How does a small helical protein grip a surface that is partly oily and partly charged? The target, a ferrous iron transporter FeoA-like domain-containing protein from Clostridia, offers a site made of strands and neighbouring helices, where aromatic and aliphatic side chains lie beside arginines. A binder has to cover the nonpolar surface while compensating any polar groups that it takes away from water.

Target sequence: MQSLNDVTIGGTYTIQWMTCDPHTMEAMNNHELKEGMTVRVVGQFYGNVILGVGDKRLAIGKEAAKDIKVSSFT

Starting minibinder, 79 residues: SFREAAKAIRDFINLVRAVLAEPPSDNDKQVRKVLRQAQRLQKKVNRNRGPKGVRAAMREAFRLFRTLLRILIGAGPPQ

All structures and binding outcomes here are computed by a model, and none is measured.

In the starting design, the binder's first helix lays Ala8, Phe12, Leu15, Ala18 and Val19 across the site, and its third helix contributes Met58, Phe62, Phe65 and Leu72. Between these helices, binder Glu22 pairs with target Arg40, while binder Ser25, Asn27 and Asp28 gather around target Arg57. Each candidate is compared with the parent sequence, meaning the best design up to that point.

## Candidate 1: V31I

What happens to binding in the V31I variant?

Result: It is predicted to stay put. Val31, in the binder's second helix, has no lasting contact with the target, and the slightly larger isoleucine only grazes target Arg57. The extra carbon probably covers too little surface to matter. The parent sequence keeps valine.

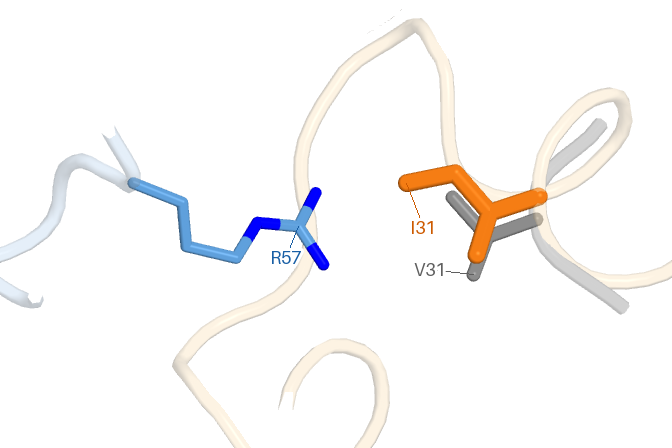
V31I beside target Arg57, with the old side chain gray, the new one orange and target residues blue, as in all the close-ups. Each close-up shows one of several predicted models, with close polar atoms joined by dashes; only those that persist from model to model count as bonds in the text.

## Candidate 2: I73G

Is the I73G variant worth pursuing for binding?

Result: Yes, it is predicted to bind better. Ile73, in the loop after the binder's third helix, only brushes target His31. Glycine instead forms a backbone-to-backbone hydrogen bond with Ala59 in a target strand. Binder Ala75 also engages, resting against target Met28 and hydrogen bonding, main chain to main chain, with target Ala59 and Gly61. Glycine can adopt backbone angles that other residues find costly, which plausibly lets this tail line up with the strand. I73G enters the parent sequence.

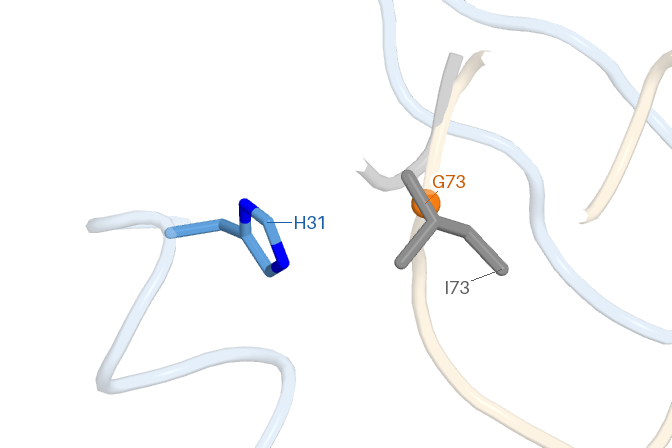
The I73G substitution near target His31.

## Candidate 3: L15K

What does L15K do to affinity for the target?

Result: It reduces predicted affinity sharply. Leu15, on the binder's first helix, sits against target Gly43 and Ile50. With lysine, no reliable bound arrangement emerges, so there are no new contacts to inspect. A likely cause is the cost of burying a charge on this nonpolar patch. Leucine stays.

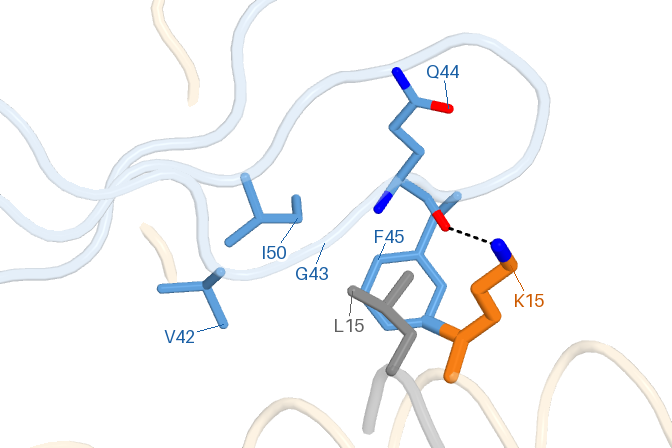
L15K with target Val42, Gly43, Gln44, Phe45 and Ile50.

## Candidate 4: D28S

Before D28S goes on the order sheet, does it hurt binding to the target?

Result: No, it is essentially neutral in the prediction. Asp28, in the binder's second helix, forms a salt bridge with target Arg57, whereas serine finds no steady partner. The binder shifts, and its Ala8, Val19 and Glu22 lose their packing against target Tyr46, Arg57 and Val42, respectively. The contacts do not explain why these losses cost so little. The parent sequence is unchanged.

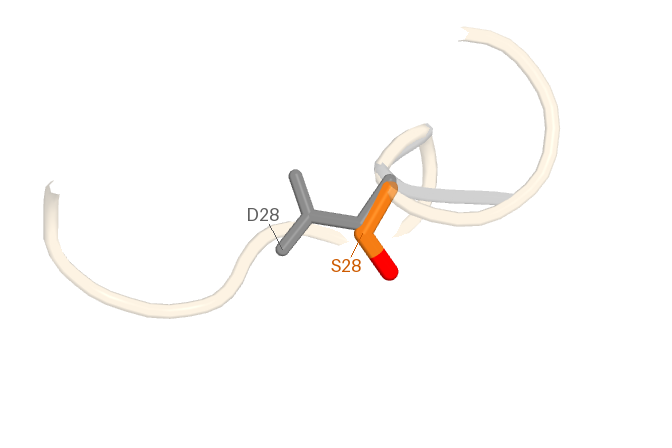
D28S with the old binder laid onto the new pose, and no target residue near enough to draw.

## Candidate 5: G76H

If we introduce G76H, should we expect the binder to improve?

Result: No, expect no meaningful change. Gly76, in the binder's tail, lightly touches target Thr24, Gly61 and Ala64, while histidine leans on target Ala59. The added packing may just offset the loss of glycine's flexibility. The substitution is not carried forward.

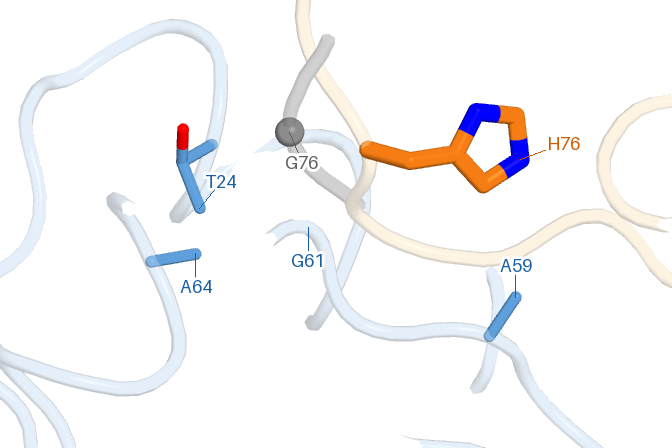
G76H among target Thr24, Ala59, Gly61 and Ala64.

## Candidate 6: T67I

What happens to binding in the T67I variant?

Result: Computed binding stays about the same. Position 67 belongs to the binder's third helix, but neither threonine nor isoleucine makes a persistent target contact there. A more hydrophobic side chain presumably offers little when it has no target surface to cover. Threonine remains.

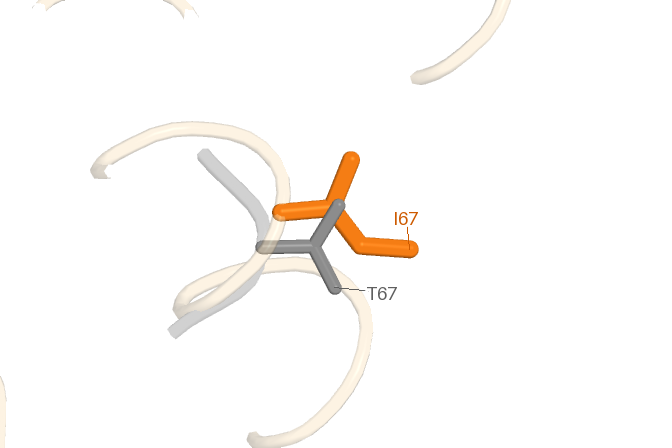
T67I, with no target residue close enough to be shown.

## Candidate 7: G73L

Is the G73L variant worth pursuing for binding?

Result: No, it is predicted to bind worse. Binder Gly73 bonds to the backbone of target Ala59, but leucine merely skims target His31. Binder Ala75 also loses its packing with target Met28 and its backbone bonds to target Ala59 and Gly61. Leucine thus resembles the original isoleucine, suggesting that a bulky residue here keeps the tail from settling along the strand. Glycine stays.

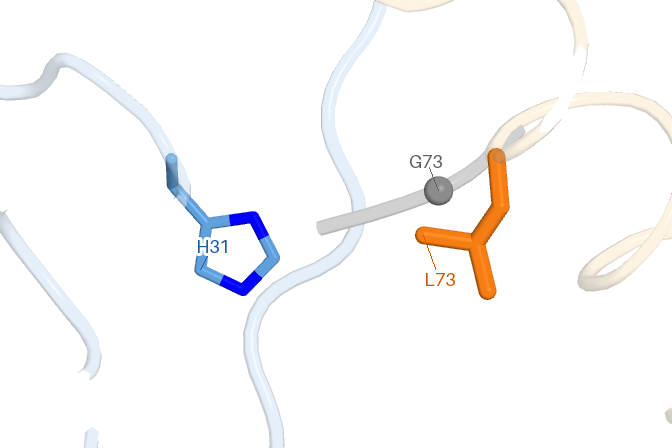
The G73L substitution near target His31.

## Candidate 8: F65Y

What does F65Y do to affinity for the target?

Result: It lowers the modelled affinity. Phe65, on the binder's third helix, lies against target Phe45 and Asn48, and tyrosine keeps the same partners, so the contacts alone do not account for the decline. The added hydroxyl may lose access to water without gaining a hydrogen bond in return. Phenylalanine is retained.

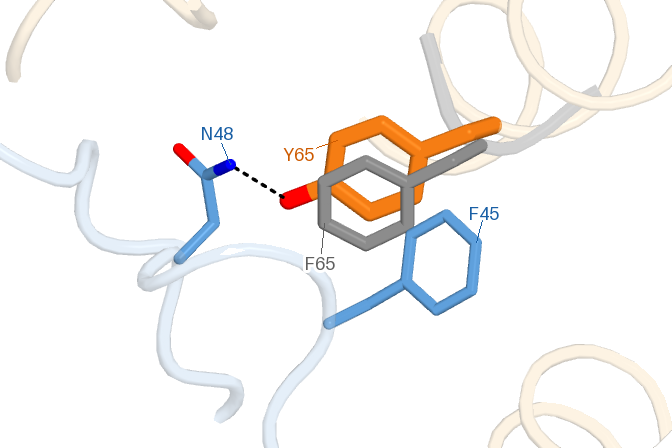
F65Y beside target Phe45 and Asn48.

## Candidate 9: L20F

Before we order L20F, does it hurt binding to the target?

Result: Yes, predicted binding suffers. Leu20, in the binder's first helix, just reaches target Arg57, and phenylalanine holds no stable contact. Binder Val19 stops packing against that arginine, binder Ser25 loses its hydrogen bond to it, and binder Glu22 leaves target Val42. The harm therefore seems indirect, passed on through neighbouring residues. The parent sequence keeps leucine.

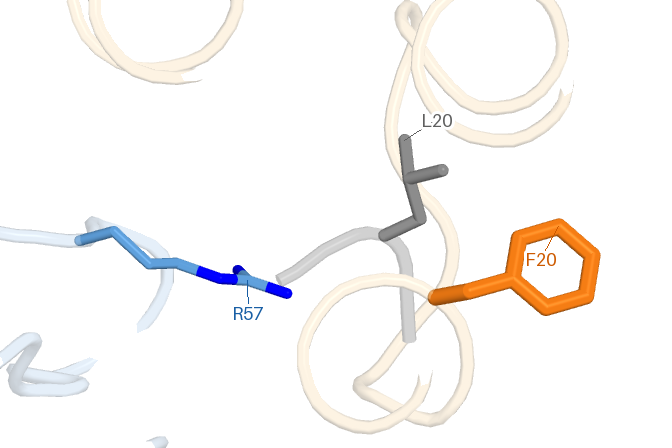
L20F shown with target Arg57.

## Candidate 10: L72H

If we introduce L72H, should we expect the binder to improve?

Result: No, expect much the same binding. Leu72, at the end of the binder's third helix, rests on target Ile50 and Arg57. Histidine hydrogen bonds to Arg57 and packs against both it and target Leu58. The backbones of binder Pro23 and Gly73 gain bonds to target Arg57 and His31, respectively, while the bonds from binder Ser25 to target Arg57 and from binder Gly73 to target Ala59 disappear. Gains and losses appear to cancel, and leucine stays.

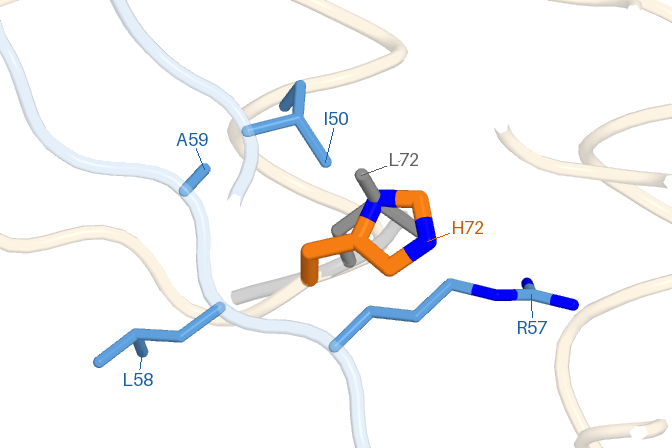
L72H with target Ile50, Arg57, Leu58 and Ala59.

## Candidate 11: V19D

What happens to binding in the V19D variant?

Result: It is predicted to go down. Val19, in the binder's first helix, nestles against target Ile50 and Arg57, and its backbone hydrogen bonds to that arginine. Aspartate replaces all this with a salt bridge to Arg57, and the binder moves. Binder Leu15, Ala61 and Phe65 gain packing, but binder Glu22 no longer lies against target Val42 and Arg57, and binder Ser25 loses its bond to the arginine. The new charge pair apparently cannot repay the loss of valine's nonpolar fit. The substitution is dropped.

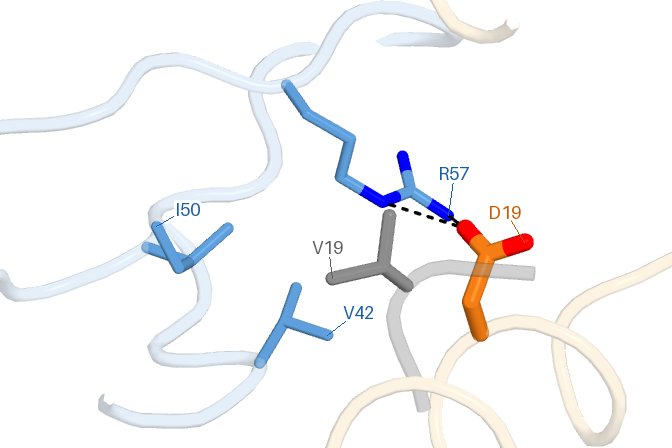
V19D among target Val42, Ile50 and Arg57.

## Candidate 12: N27Y

Is the N27Y variant worth pursuing for binding?

Result: No, its computed binding is worse. Asn27, in the loop before the binder's second helix, hydrogen bonds to target Arg57, while tyrosine has no regular partner. Binder Glu22 takes over the Arg57 salt bridge from binder Asp28 but leaves target Val42, and binder Gly73 loses its backbone bond to target Ala59. The large ring may unsettle the polar cluster around the arginine. Asparagine remains.

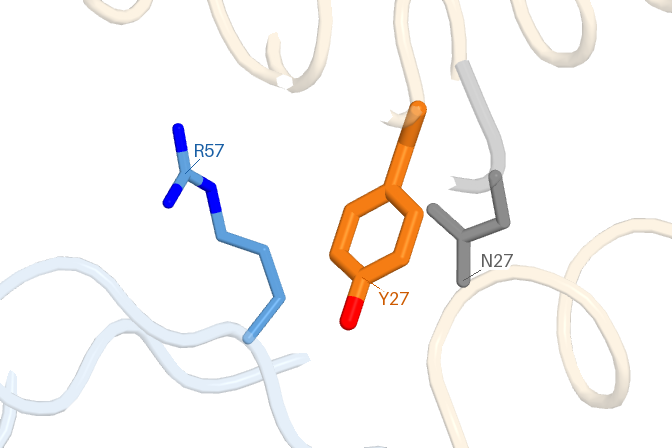
N27Y shown with target Arg57.

## Candidate 13: V19N

What does V19N do to affinity for the target?

Result: It greatly reduces predicted affinity. Binder Val19 fits against target Ile50 and Arg57, but asparagine yields no trustworthy model of the complex. Together with V19D, this suggests that the position needs a nonpolar side chain. Aspartate may fare less badly because it can form a salt bridge, which neutral asparagine cannot. Valine stays.

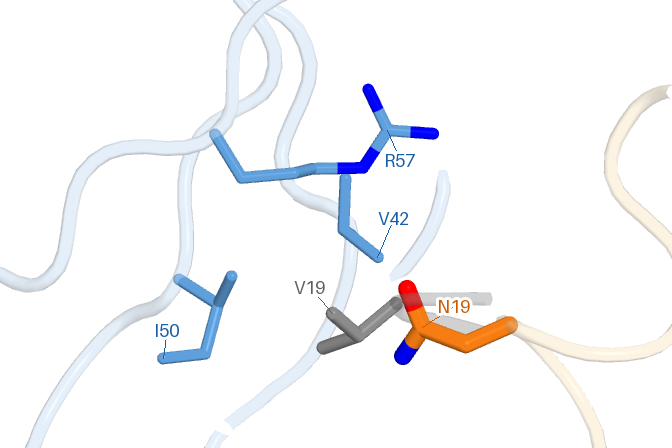
V19N among target Val42, Ile50 and Arg57.

## Candidate 14: E22K

Before E22K goes on the order sheet, does it hurt binding to the target?

Result: Yes, binding is expected to suffer. Glu22, in the loop after the binder's first helix, forms a salt bridge with target Arg40 and lies along target Val42 and Arg57. Lysine makes only glancing contact with the arginines, and binder Ser25, Asn27 and Asp28 all lose their polar links to Arg57. Repulsion between like charges probably disturbs the whole loop. Glutamate is kept.

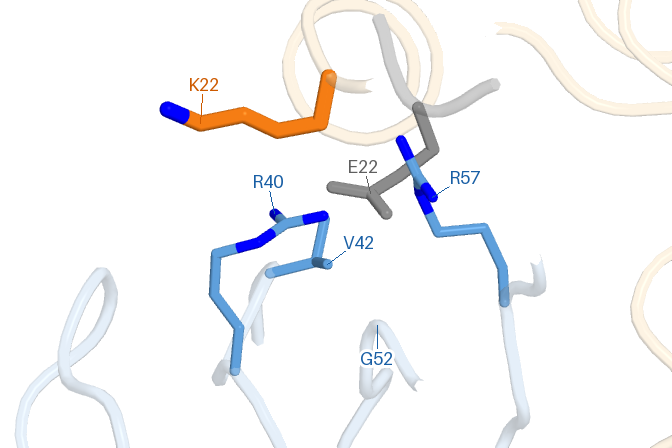
E22K with target Arg40, Val42, Gly52 and Arg57.

## Candidate 15: L20W

If we introduce L20W, should we expect the binder to improve?

Result: No, expect no real change. Tryptophan gives up the faint contact between binder Leu20 and target Arg57, and the binder repositions. Binder Leu15 gains packing with target Val42 and binder Glu22 a salt bridge with target Arg57, while binder Ala8, Val19 and Glu22 each lose some packing. Since the smaller phenylalanine does worse here, bulk alone cannot explain this position; the new pose may supply compensation. The parent sequence keeps leucine.

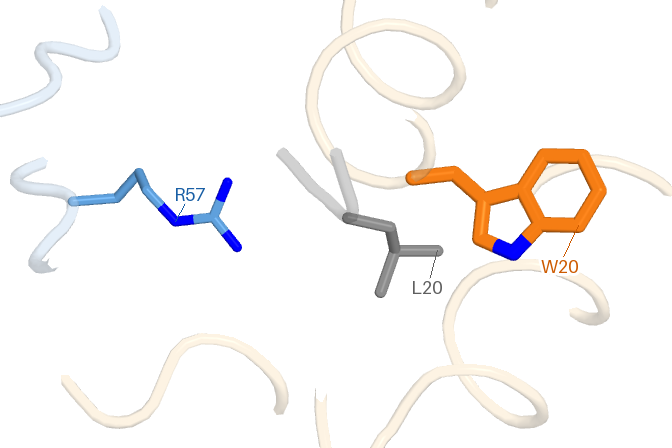
L20W shown with target Arg57.

## Candidate 16: L69Q

What happens to binding in the L69Q variant?

Result: It is predicted to go up. Leucine and glutamine at this position in the binder's third helix both rest against target Ala59. The difference appears a turn away, where binder Phe65 now also reaches target Ile50. Glutamine may let the helix seat more snugly, although its own contacts do not explain the gain. L69Q joins I73G in the parent sequence.

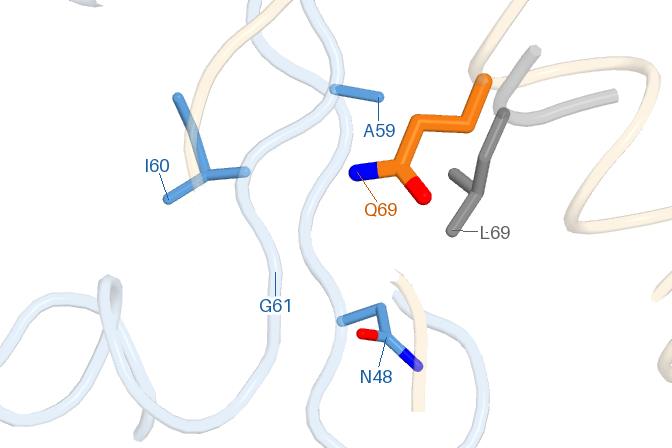
L69Q with target Asn48, Ala59, Ile60 and Gly61.

## Candidate 17: G74Y

Is the G74Y variant worth pursuing for binding?

Result: Yes, it is predicted to bind far better. Gly74, in the binder's tail, hydrogen bonds through its backbone to target His31. Tyrosine keeps that bond and adds packing against target Gly61, whose lack of a side chain can leave room for a ring. Binder Ala75 gains contact with target Ala27, and binder Pro77 with target Glu63, although binder Met58 leaves target Tyr46. The ring plausibly anchors the tail while making it less floppy. G74Y is carried forward.

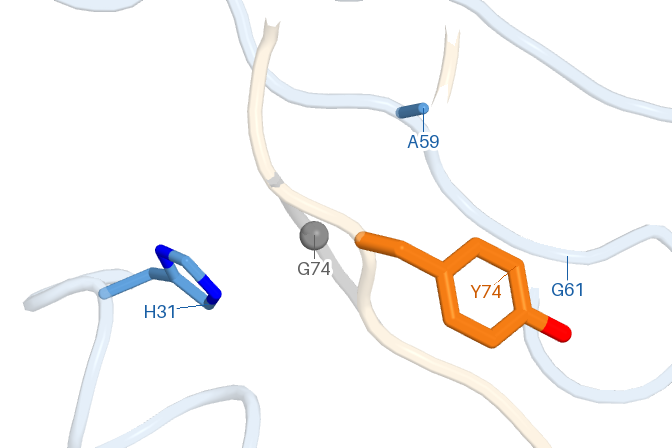
G74Y with target His31, Ala59 and Gly61.

## What this target wants

The best design in the series combines L69Q, I73G and G74Y. It is predicted to bind far better than the starting design, and its interface is modelled with confidence.

Final sequence: SFREAAKAIRDFINLVRAVLAEPPSDNDKQVRKVLRQAQRLQKKVNRNRGPKGVRAAMREAFRLFRTLQRILGYAGPPQ

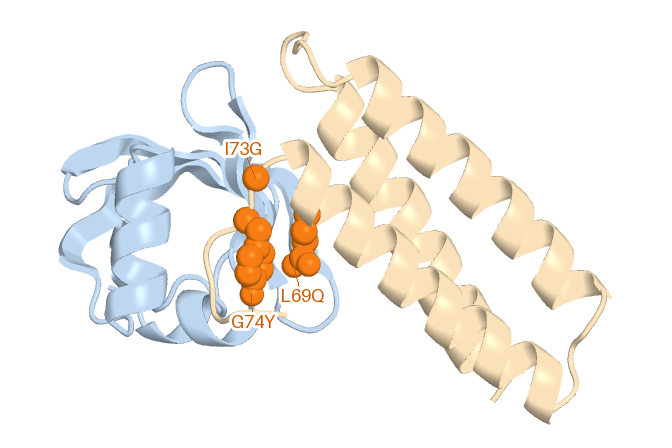
The whole final complex, with the target pale blue, the binder pale orange and the side chains that differ from the start as orange spheres.

The predictions favor a nonpolar centre, with binder Leu15 over target Gly43 and Ile50, binder Val19 against target Arg57, and binder Phe65 against target Phe45, Asn48 and Ile50. Binder Ala8, Phe12 and Phe62 cover the patch formed by target Phe45 and Tyr46, though no candidate tests them. Beside this centre, they favor an acidic residue at binder position 22 for target Arg40 and a compact hydrogen-bonding residue at 27 for target Arg57.

Toward the binder's C terminus, the predictions favor glutamine over leucine at 69, an aromatic tyrosine at 74, and glycine at 73, which appears to let the tail pair with the backbone of target Ala59 and Gly61.

The binder substitutions they disfavor are lysine at 15 or 22, polar residues at 19, phenylalanine at 20, tyrosine at 27 or 65, and bulky aliphatic residues at 73. Those tried at 28, 31, 67, 72 and 76 leave predicted binding about where it is.